# Minibinder mutations against a MarR family regulator

The target was the MarR family winged helix-turn-helix transcriptional regulator from *Bifidobacterium psychraerophilum*.

Target sequence: MEQHHFVRTCAYFTAARYMRSVEMAADRIFAPTGMKPAYSYIMMTLQDSHPMTIRALCEALGYERSTLSRMVHTLAGQQLVTLSTRGRAVLIELGPLSEAFLVKANECLAAFASFTDLALGEDKPRVAAVLNSANQRLREHAE

Starting binder sequence: MPRISKEVQDFLWEVIDDVAESQDPETLIPVVAEFKKAYKAGATQSESVAAGRAELERIKRERAQ

Structure prediction before any mutation:
């Protein structure tokens, strides 16, 4: 009977293993924000484009709606975002404590970039390009 | 640069643990910069770790003052 090889070959398992590995480093490097790294990426996305609806933020970041909604609620409780209404839409704005958080988040992002530059070397841009291309192909069916 | 050695990996993890403990993410950038500078000048990976470590220790001493 032939042994399983999915550890090295399966698109799902190899991506999941990579994500767990890079997340271990990200958790340590983003720890100065006091939150898991995902919150920094949400806040930095809002820094670039606010206000946003939860739907628009899900589409930009690739989160399931229920997951992102919980994270937005957590951010609101920390005064990092505020919710407002424009017509029928609920909009996410930057909150009163967002400026200080974003200074730290951007410092952590730069440190994380420096770490991955060395850890992945020339593979970093190659991995990013392949993941972007593969993700685009997989998401074309979810239009 | 070829795949980083276990020694370089262990050093990088030491630095990111320091970032988490000190709450100073900006430590990582100059430490990595000193490693890269040495490596581009012809140092081995092991010698480049020594360069990065010297910078880490310099930063730690500055914090203690």
């Amino acid at each position: 009977m032939e042994q399983h090889h999915f550890v090295r070959t399966c698109a799902y398992f190899t991506a999941a293993r990579y994500m767990r590995s890079v997340e271990m480093a990200a958790d340590r490097i983003f720890a100065p924000t006091g939150m898991k790294p995902a919150y920094s990426y949400i806040m930095m996305t809002l820094q670039d484009s606010h206000p946003m609806t939860i739907r628009a933020l899900c589409e930009a970041l690739g989160y399931e709606r229920s997951t992102l909604s919980r994270m937005v609620h957590t951010l609101a409780g920390q005064q990092l975002v505020t919710l407002s209404t424009r017509g029928r839409a609920v909009l996410i704005e930057l909150g009163p404590l967002s400026e200080a958080f974003l200074v730290k988040a951007n410092e952590c992002l730069a440190a994380f970039a420096s770490f991955t530059d060395l850890a992945l070397g020339e593979d970093k841009p190659r991995v990013a390009a392949v993941l972007n291309s593969a993700n685009q192909r997989l998401r074309e069916h979810a239009e | 640069m070829p795949r980083i050695s276990k020694e370089v990996q262990d050093f990088l993890w030491e630095v990111i643990d320091d970032v988490a403990e000190s709450q100073d993410p900006e430590t990582l950038i100059p430490v990595v910069a000193e490693f890269k500078k040495a490596y581009k000048a012809g140092a081995t990976q092991s010698e480049s770790v020594a360069a990065g470590r010297a910078e880490l220790e310099r930063i730690k001493r500055e914090r203690a003052q």

All structures and binding effects described here were predicted by computation, not measured experimentally.

## Trial 1: p.Ile16Tyr + p.Val32Leu

Modeling suggested that, upon p.Ile16Tyr + p.Val32Leu, the binder lost much of its affinity relative to the starting design, the initial template. Binder Ile16, in helix 1, had rested against target Ala25, Arg28, Ile29 and Phe115, and binder Val32, in helix 2, against target Leu118. The variant could not be placed reliably, possibly because the larger side chains crowded the interface.

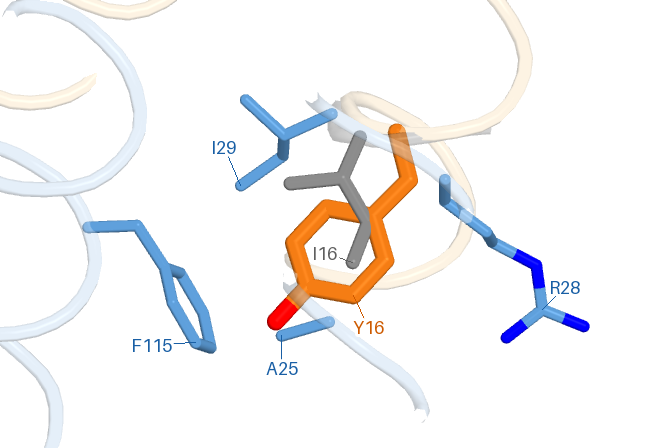
Binder p.Ile16Tyr, with the old side chain gray, the new one orange, and target Ala25, Arg28, Ile29 and Phe115 blue. Dashes in these pictures mark polar contacts in a single prediction; only those that persist from model to model count as bonds in the text.

## Trial 2: p.Ala20Thr + p.Gln23Met + p.Ile29Asn + p.Phe35Trp

In this model, these mutations appeared to leave the binder worse at binding. Binder Thr20 hydrogen-bonded to the target Arg28 backbone, binder Met23 added target Ala31, and binder Trp35 kept target Leu118. Binder Asn29 traded packing against target Ala110 and Ala111 for a hydrogen bond to Ser114. Nonpolar contacts also disappeared elsewhere, and the hydrogen bonds may not have compensated.

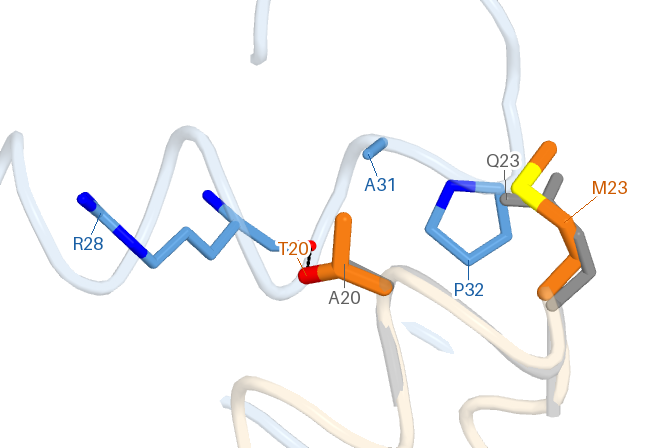
Binder p.Gln23Met + p.Ala20Thr with target Arg28, Ala31 and Pro32.

## Trial 3: p.Met1Phe + p.Asp17Met + p.Ala20Ile + p.Lys36Arg

The prediction for this set versus the template was far worse binding. Binder Asp17 had formed a salt bridge with target Arg28, and binder Lys36 with target Asp117; neither replacement preserved its bridge, a plausible cause. Binder Phe1 left target Leu118 and made a backbone hydrogen bond to Glu122, while binder Ile20 stayed against target Arg28.

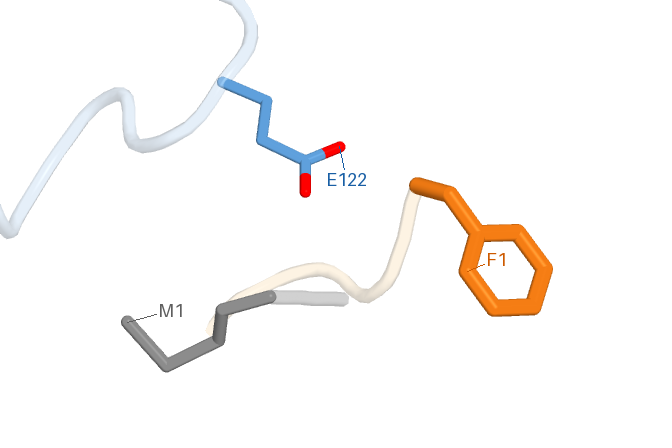
Binder p.Met1Phe with target Glu122, the old binder superimposed on the new pose.

## Trial 4: p.Gln23Phe + p.Phe35Ile

Relative to the template, p.Gln23Phe + p.Phe35Ile weakened the predicted association. Binder loop residue 23 still met target Pro32, and binder helix 2 residue 35 still met target Leu118. Binder Leu12 lost target Ala119, but the contacts otherwise explained little.

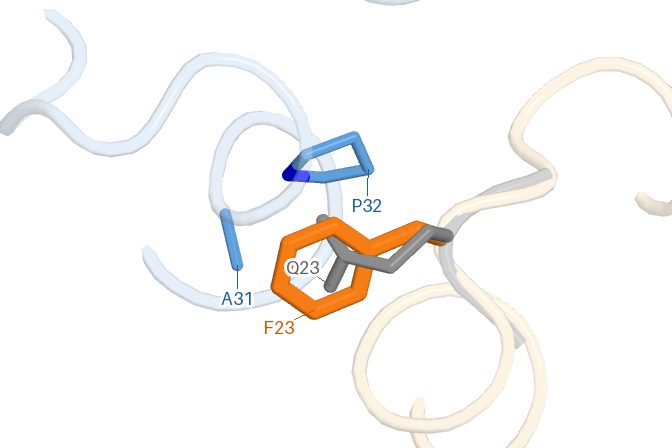
Binder p.Gln23Phe with target Ala31 and Pro32.

## Trial 5: p.Ile16Pro + p.Glu26Gln

Predicted binding after p.Ile16Pro + p.Glu26Gln deteriorated sharply, and no dependable arrangement of the complex emerged. Binder Gln26 removed a negative charge beside target Glu107. Proline, however, cannot donate a backbone hydrogen bond, and at binder position 16 it probably disturbed helix 1 where it faced target Ile29 and Phe115.

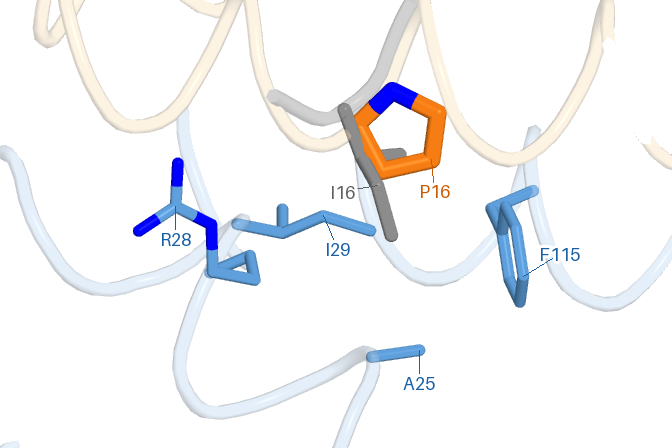
Binder p.Ile16Pro overlaid on the template's pose, with target Ala25, Arg28, Ile29 and Phe115.

## Trial 6: p.Pro25Ile

Modeling suggested that, upon p.Pro25Ile, the binder retained about the same affinity. Binder Pro25, in helix 2, had touched target Pro32, Lys104, Glu107 and Cys108; isoleucine exchanged target Lys104 for target Ile29 and Ala111. Losses elsewhere, including the salt bridge from binder Lys36, may have offset the added packing. The mutation was not kept.

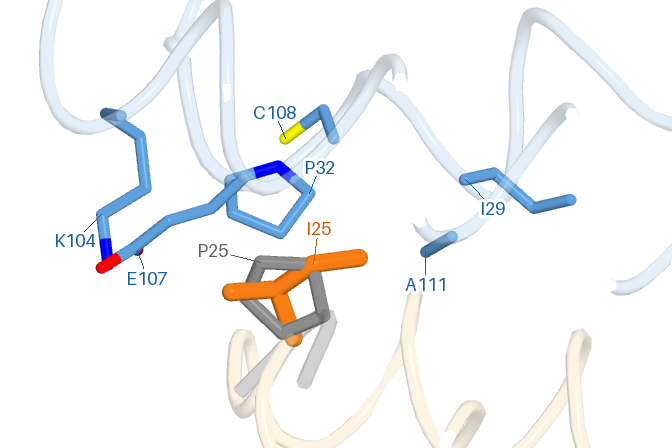
Binder p.Pro25Ile with target Ile29, Pro32, Lys104, Glu107, Cys108 and Ala111.

## Trial 7: p.Met1Tyr + p.Glu26Asp + p.Phe35Asn + p.Lys36Glu

In this model, the combination appeared to leave the binder far worse at binding. Binder Tyr1 stayed on target Leu118, but binder Asn35 only grazed it. Charge reversal at binder position 36 removed the salt bridge to target Asp117, and binder Asp26 remained near the like-charged target Glu107. Lost hydrophobic cover and lost charge pairing could both have contributed.

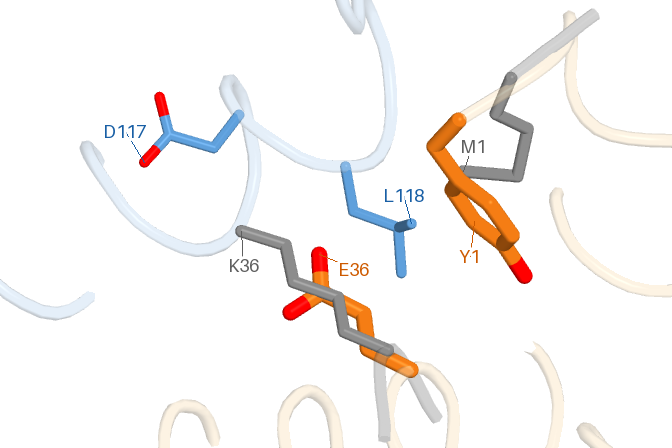
Binder p.Met1Tyr + p.Lys36Glu with target Asp117 and Leu118.

## Trial 8: p.Asp17Tyr + p.Val19Asp + p.Pro25Trp + p.Val32Met

Against the template, this variant was computed to bind far worse, with no trustworthy placement. It removed the binder's acidic partner for target Arg28, put a charge near target Ile29 and Pro32, and enlarged interface residues 25 and 32 of binder helix 2. Any of these might have been responsible.

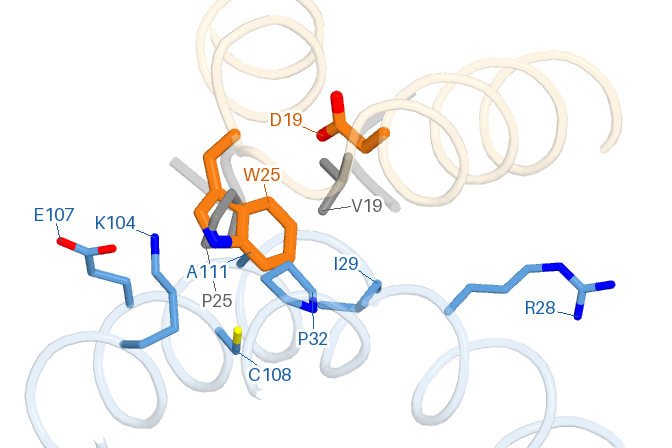
Binder p.Pro25Trp + p.Val19Asp with target residues including Arg28, Ile29, Pro32 and Cys108.

## Trial 9: p.Ile4Met + p.Leu28Ile

Relative to the template, p.Ile4Met + p.Leu28Ile weakened the modeled association. Binder loop residue 4 moved from target Ala119 to Leu118. Binder Ile28 kept leucine's partners, target Ile29, Ala111 and Phe115. Its branching near the backbone may have suited helix 2 less well, although neither mutation was tested alone.

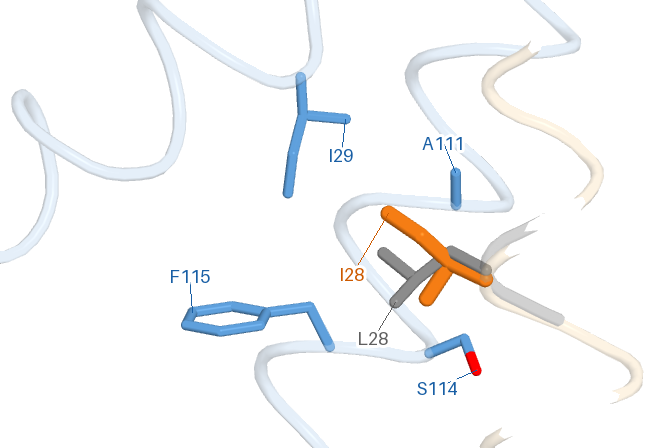
Binder p.Leu28Ile with target Ile29, Ala111, Ser114 and Phe115.

## Trial 10: p.Ala20Leu + p.Glu21Asp + p.Pro25Ala + p.Ile29Ala

Computed binding after these mutations deteriorated. Of proline's partners, binder Ala25 kept only target Cys108, while binder Ala29 lost target Ala110 and Ala111 and merely brushed Ser114. Binder Leu20 still met target Arg28, and binder position 21 had no stable contact before or after. Thinner packing along helix 2 was a likely cost.

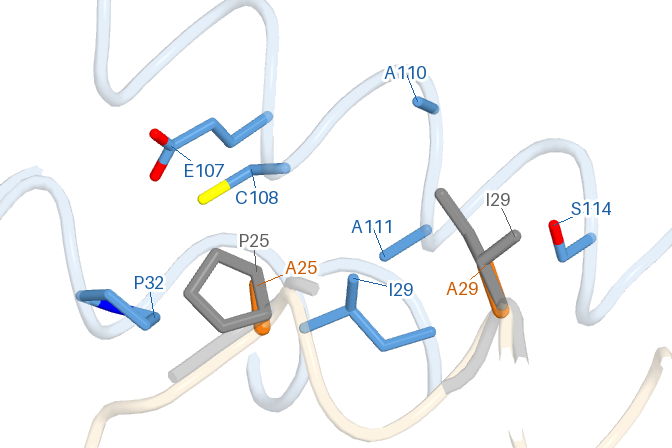
Binder p.Pro25Ala + p.Ile29Ala with target residues including Cys108, Ala110, Ala111 and Ser114.

## Trial 11: p.Glu26Met

Modeling suggested that, upon p.Glu26Met, the binder gained affinity for the target. Binder Glu26, in helix 2, had lain against target Glu107, bringing negative charges together. Methionine kept that contact with a long, neutral side chain, so relief of repulsion was the likely benefit. This variant became the template.

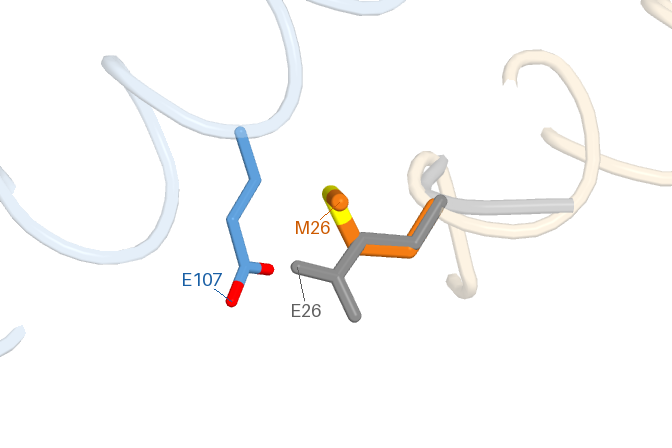
Binder p.Glu26Met with target Glu107.

## Trial 12: p.Ala20Asp + p.Pro25Thr

In this model, p.Ala20Asp + p.Pro25Thr appeared to leave the binder worse at binding than the new template. Binder Asp20 gained a salt bridge with target Arg28, and binder Thr25 a hydrogen bond to the target Ile29 backbone. However, binder Ile16, Val19 and Gln23 lost target Ala25, Ile29 and Pro32, respectively. The polar bonds may not have repaid that loss and the cost of shedding water.

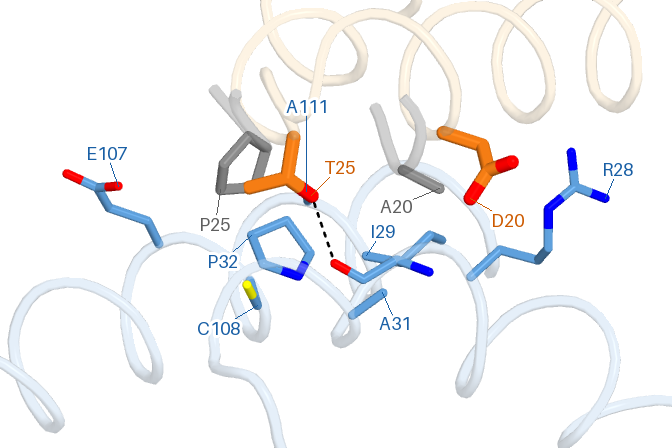
Binder p.Pro25Thr + p.Ala20Asp with target residues including Arg28, Ile29, Glu107 and Cys108.

## Trial 13: p.Val8Gln

The prediction for p.Val8Gln versus the template was far worse binding. Binder Val8, in helix 1, had only skimmed target Leu118, and glutamine made no lasting contact. So small a change in contacts did not explain so large a loss.

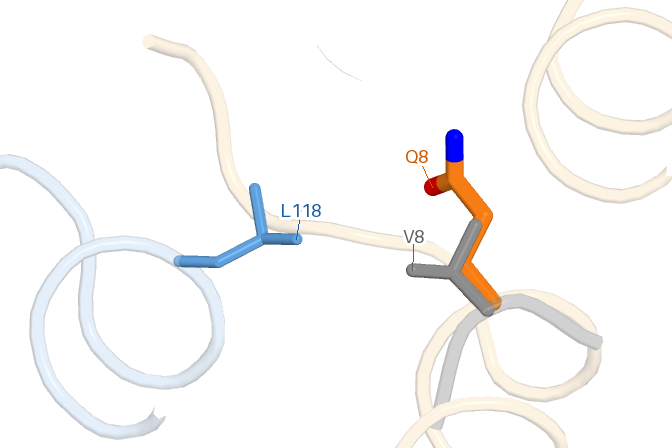
Binder p.Val8Gln with target Leu118.

## Trial 14: p.Leu12Asn + p.Leu28Glu

Relative to the template, p.Leu12Asn + p.Leu28Glu greatly weakened the predicted association. Binder Leu12, in helix 1, had covered target Phe115, Leu118 and Ala119, while binder Leu28 had covered target Ile29, Ala111 and Phe115. The binder shifted, its new residues hydrogen-bonding to target His50 and Thr53, respectively. The original hydrophobic patch apparently did not accommodate this polar pair.

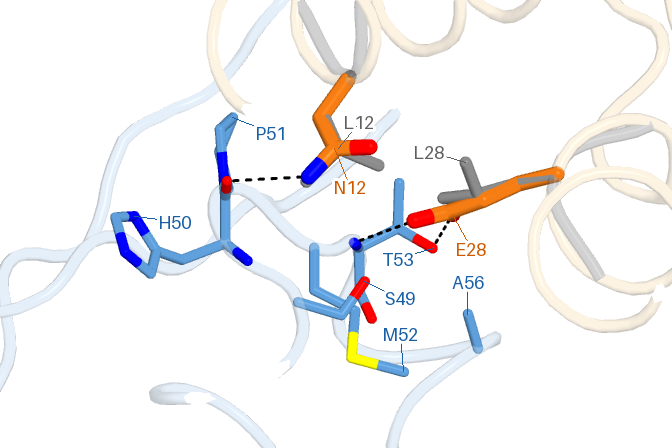
Binder p.Leu28Glu + p.Leu12Asn with target His50, Pro51, Thr53 and Ala56, the old binder superimposed on the new pose.

## Trial 15: p.Ile16Ala + p.Gln23Gly

Predicted binding after p.Ile16Ala + p.Gln23Gly improved. Binder Ala16 gave up target Ala25 but retained target Arg28, Ile29 and Phe115, while binder Gly23 scarcely reached target Pro32 and Lys104. Small, helix-favoring alanine may have fitted more easily, or glycine may have relaxed the loop; the contacts alone did not explain the gain. Both mutations entered the template.

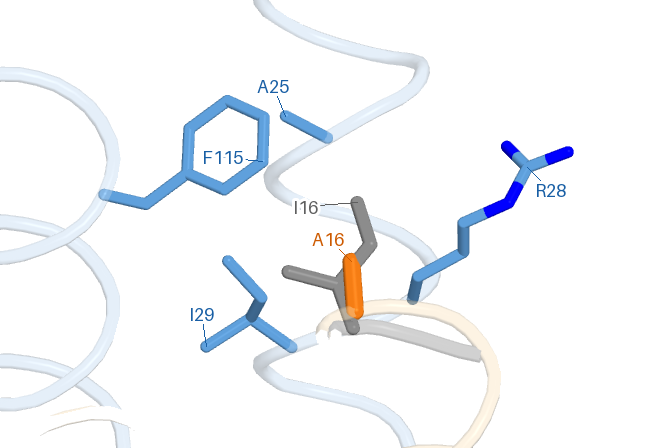
Binder p.Ile16Ala with target Ala25, Arg28, Ile29 and Phe115.

## Trial 16: p.Glu57Gln

Modeling suggested that, upon p.Glu57Gln, the binder roughly retained its affinity. Binder position 57 lay in helix 3, where neither side chain consistently reached the target, so its charge probably mattered little. The template was unchanged.

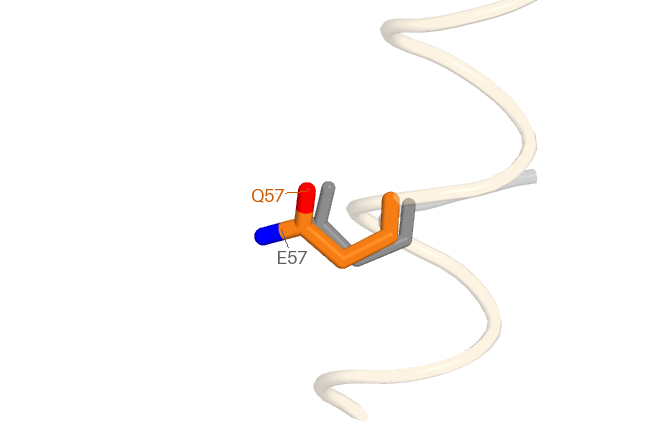
Binder p.Glu57Gln, with no target residue near enough to draw.

## Trial 17: p.Asp17Leu + p.Ala20Leu + p.Met26Tyr + p.Ile29Val

In this model, these mutations appeared to leave the binder much worse at binding. Binder Leu17 lost the salt bridge to target Arg28, though binder Leu20 still lay against that arginine. Binder Tyr26 hardly reached target Glu107, and binder Val29 kept target Ala110 but lost Ala111. New packing by binder Val8, Leu28 and Val32 apparently fell short of compensating.

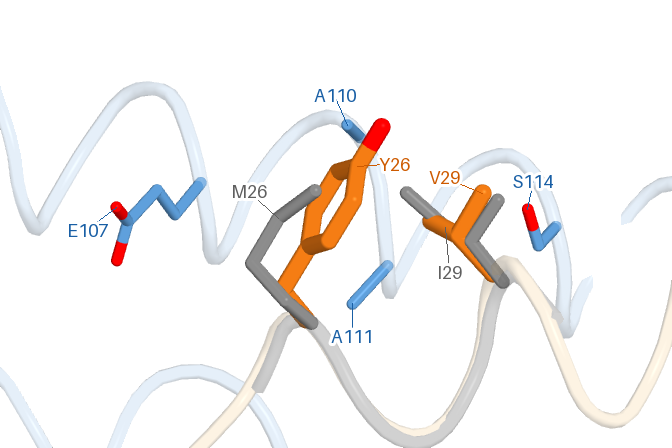
Binder p.Ile29Val + p.Met26Tyr with target Glu107, Ala110, Ala111 and Ser114.

## Trial 18: p.Arg3Pro + p.Val8Ala + p.Asp24Glu + p.Pro30Lys

Against the template, this variant was computed to bind better, and all four mutations were carried forward. Binder loop residue Glu24 only brushed target Pro32, as aspartate had, and the other new residues made no persistent contact. Elsewhere, binder Ile4 gained target Leu118, binder Val32 gained target Ser114, and binder Leu28 exchanged target Ser114 for Ala111. The benefit was probably indirect, perhaps from removing a proline within helix 2, but no mutation was isolated.

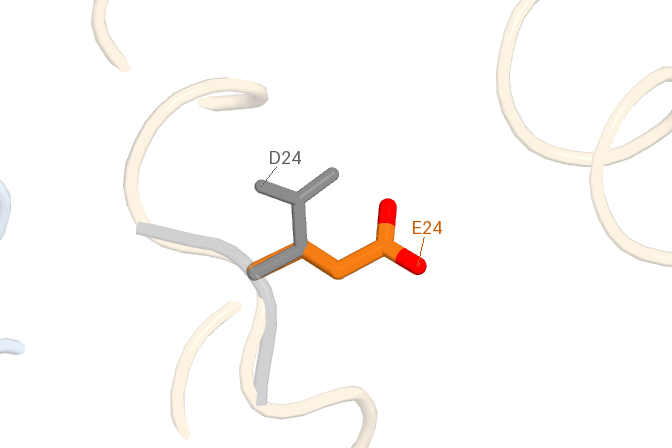
Binder p.Asp24Glu, with no target residue near enough to draw.

## Trial 19: p.Pro25Glu + p.Phe35Val

Relative to the template, p.Pro25Glu + p.Phe35Val weakened the modeled association. Binder Glu25 kept proline's partners and formed a salt bridge with target Lys104, but also sat near the negative target Glu107. Binder Val35 still met target Leu118, and binder Lys36 regained its bridge to target Asp117. Repulsion, or the smaller side chain at position 35, may have outweighed the bridges.

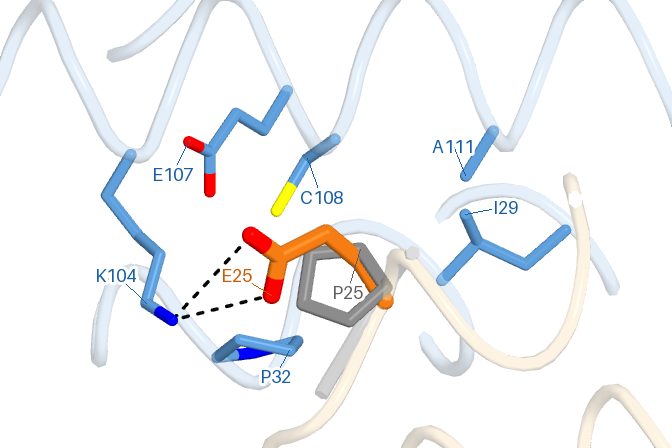
Binder p.Pro25Glu with target residues including Pro32, Lys104, Glu107 and Cys108.

## The resulting design and the target's preferences

The best design came from trial 18 and was predicted to bind far better than the start, with a confidently modeled interface. It carried p.Arg3Pro + p.Val8Ala + p.Ile16Ala + p.Gln23Gly + p.Asp24Glu + p.Glu26Met + p.Pro30Lys.

Final binder sequence: MPPISKEAQDFLWEVADDVAESGEPMTLIKVVAEFKKAYKAGATQSESVAAGRAELERIKRERAQ

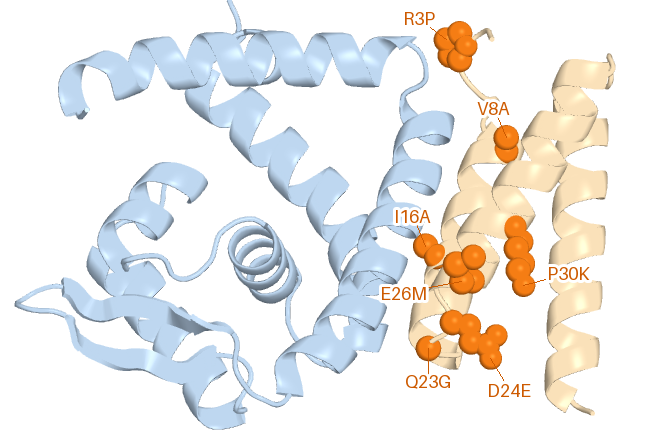
The whole final complex, with the target pale blue, the binder pale orange and side chains differing from the start as orange spheres.

The predictions favored a mostly hydrophobic face on binder helices 1 and 2. Binder Leu12, Trp13, Ala16 and Leu28 gathered around target Phe115, although Trp13 was never varied. Binder Met1, Ile4, Leu12, Val32 and Phe35 covered target Leu118, binder Ile29 lay over target Ala110 and Ala111, and binder Val19 and Pro25 met target Pro32. Isoleucine served about as well as proline at binder position 25.

For charge, the predictions favored neutral methionine at binder position 26, opposite target Glu107, the only gain traced to a single mutation. They also favored keeping binder Asp17 opposite target Arg28, small residues at binder positions 16, 20 and 23, and phenylalanine at 35, although that evidence came entirely from combined mutations.

The predictions argued against tyrosine or proline at binder position 16 and polar replacements for binder Leu12, Leu28 and Ile29, again only in combinations. Glutamine at binder position 8 was disfavored even alone, whereas alanine was accommodated. Overall, the models favored preserving nonpolar packing over trading it for extra hydrogen bonds or salt bridges.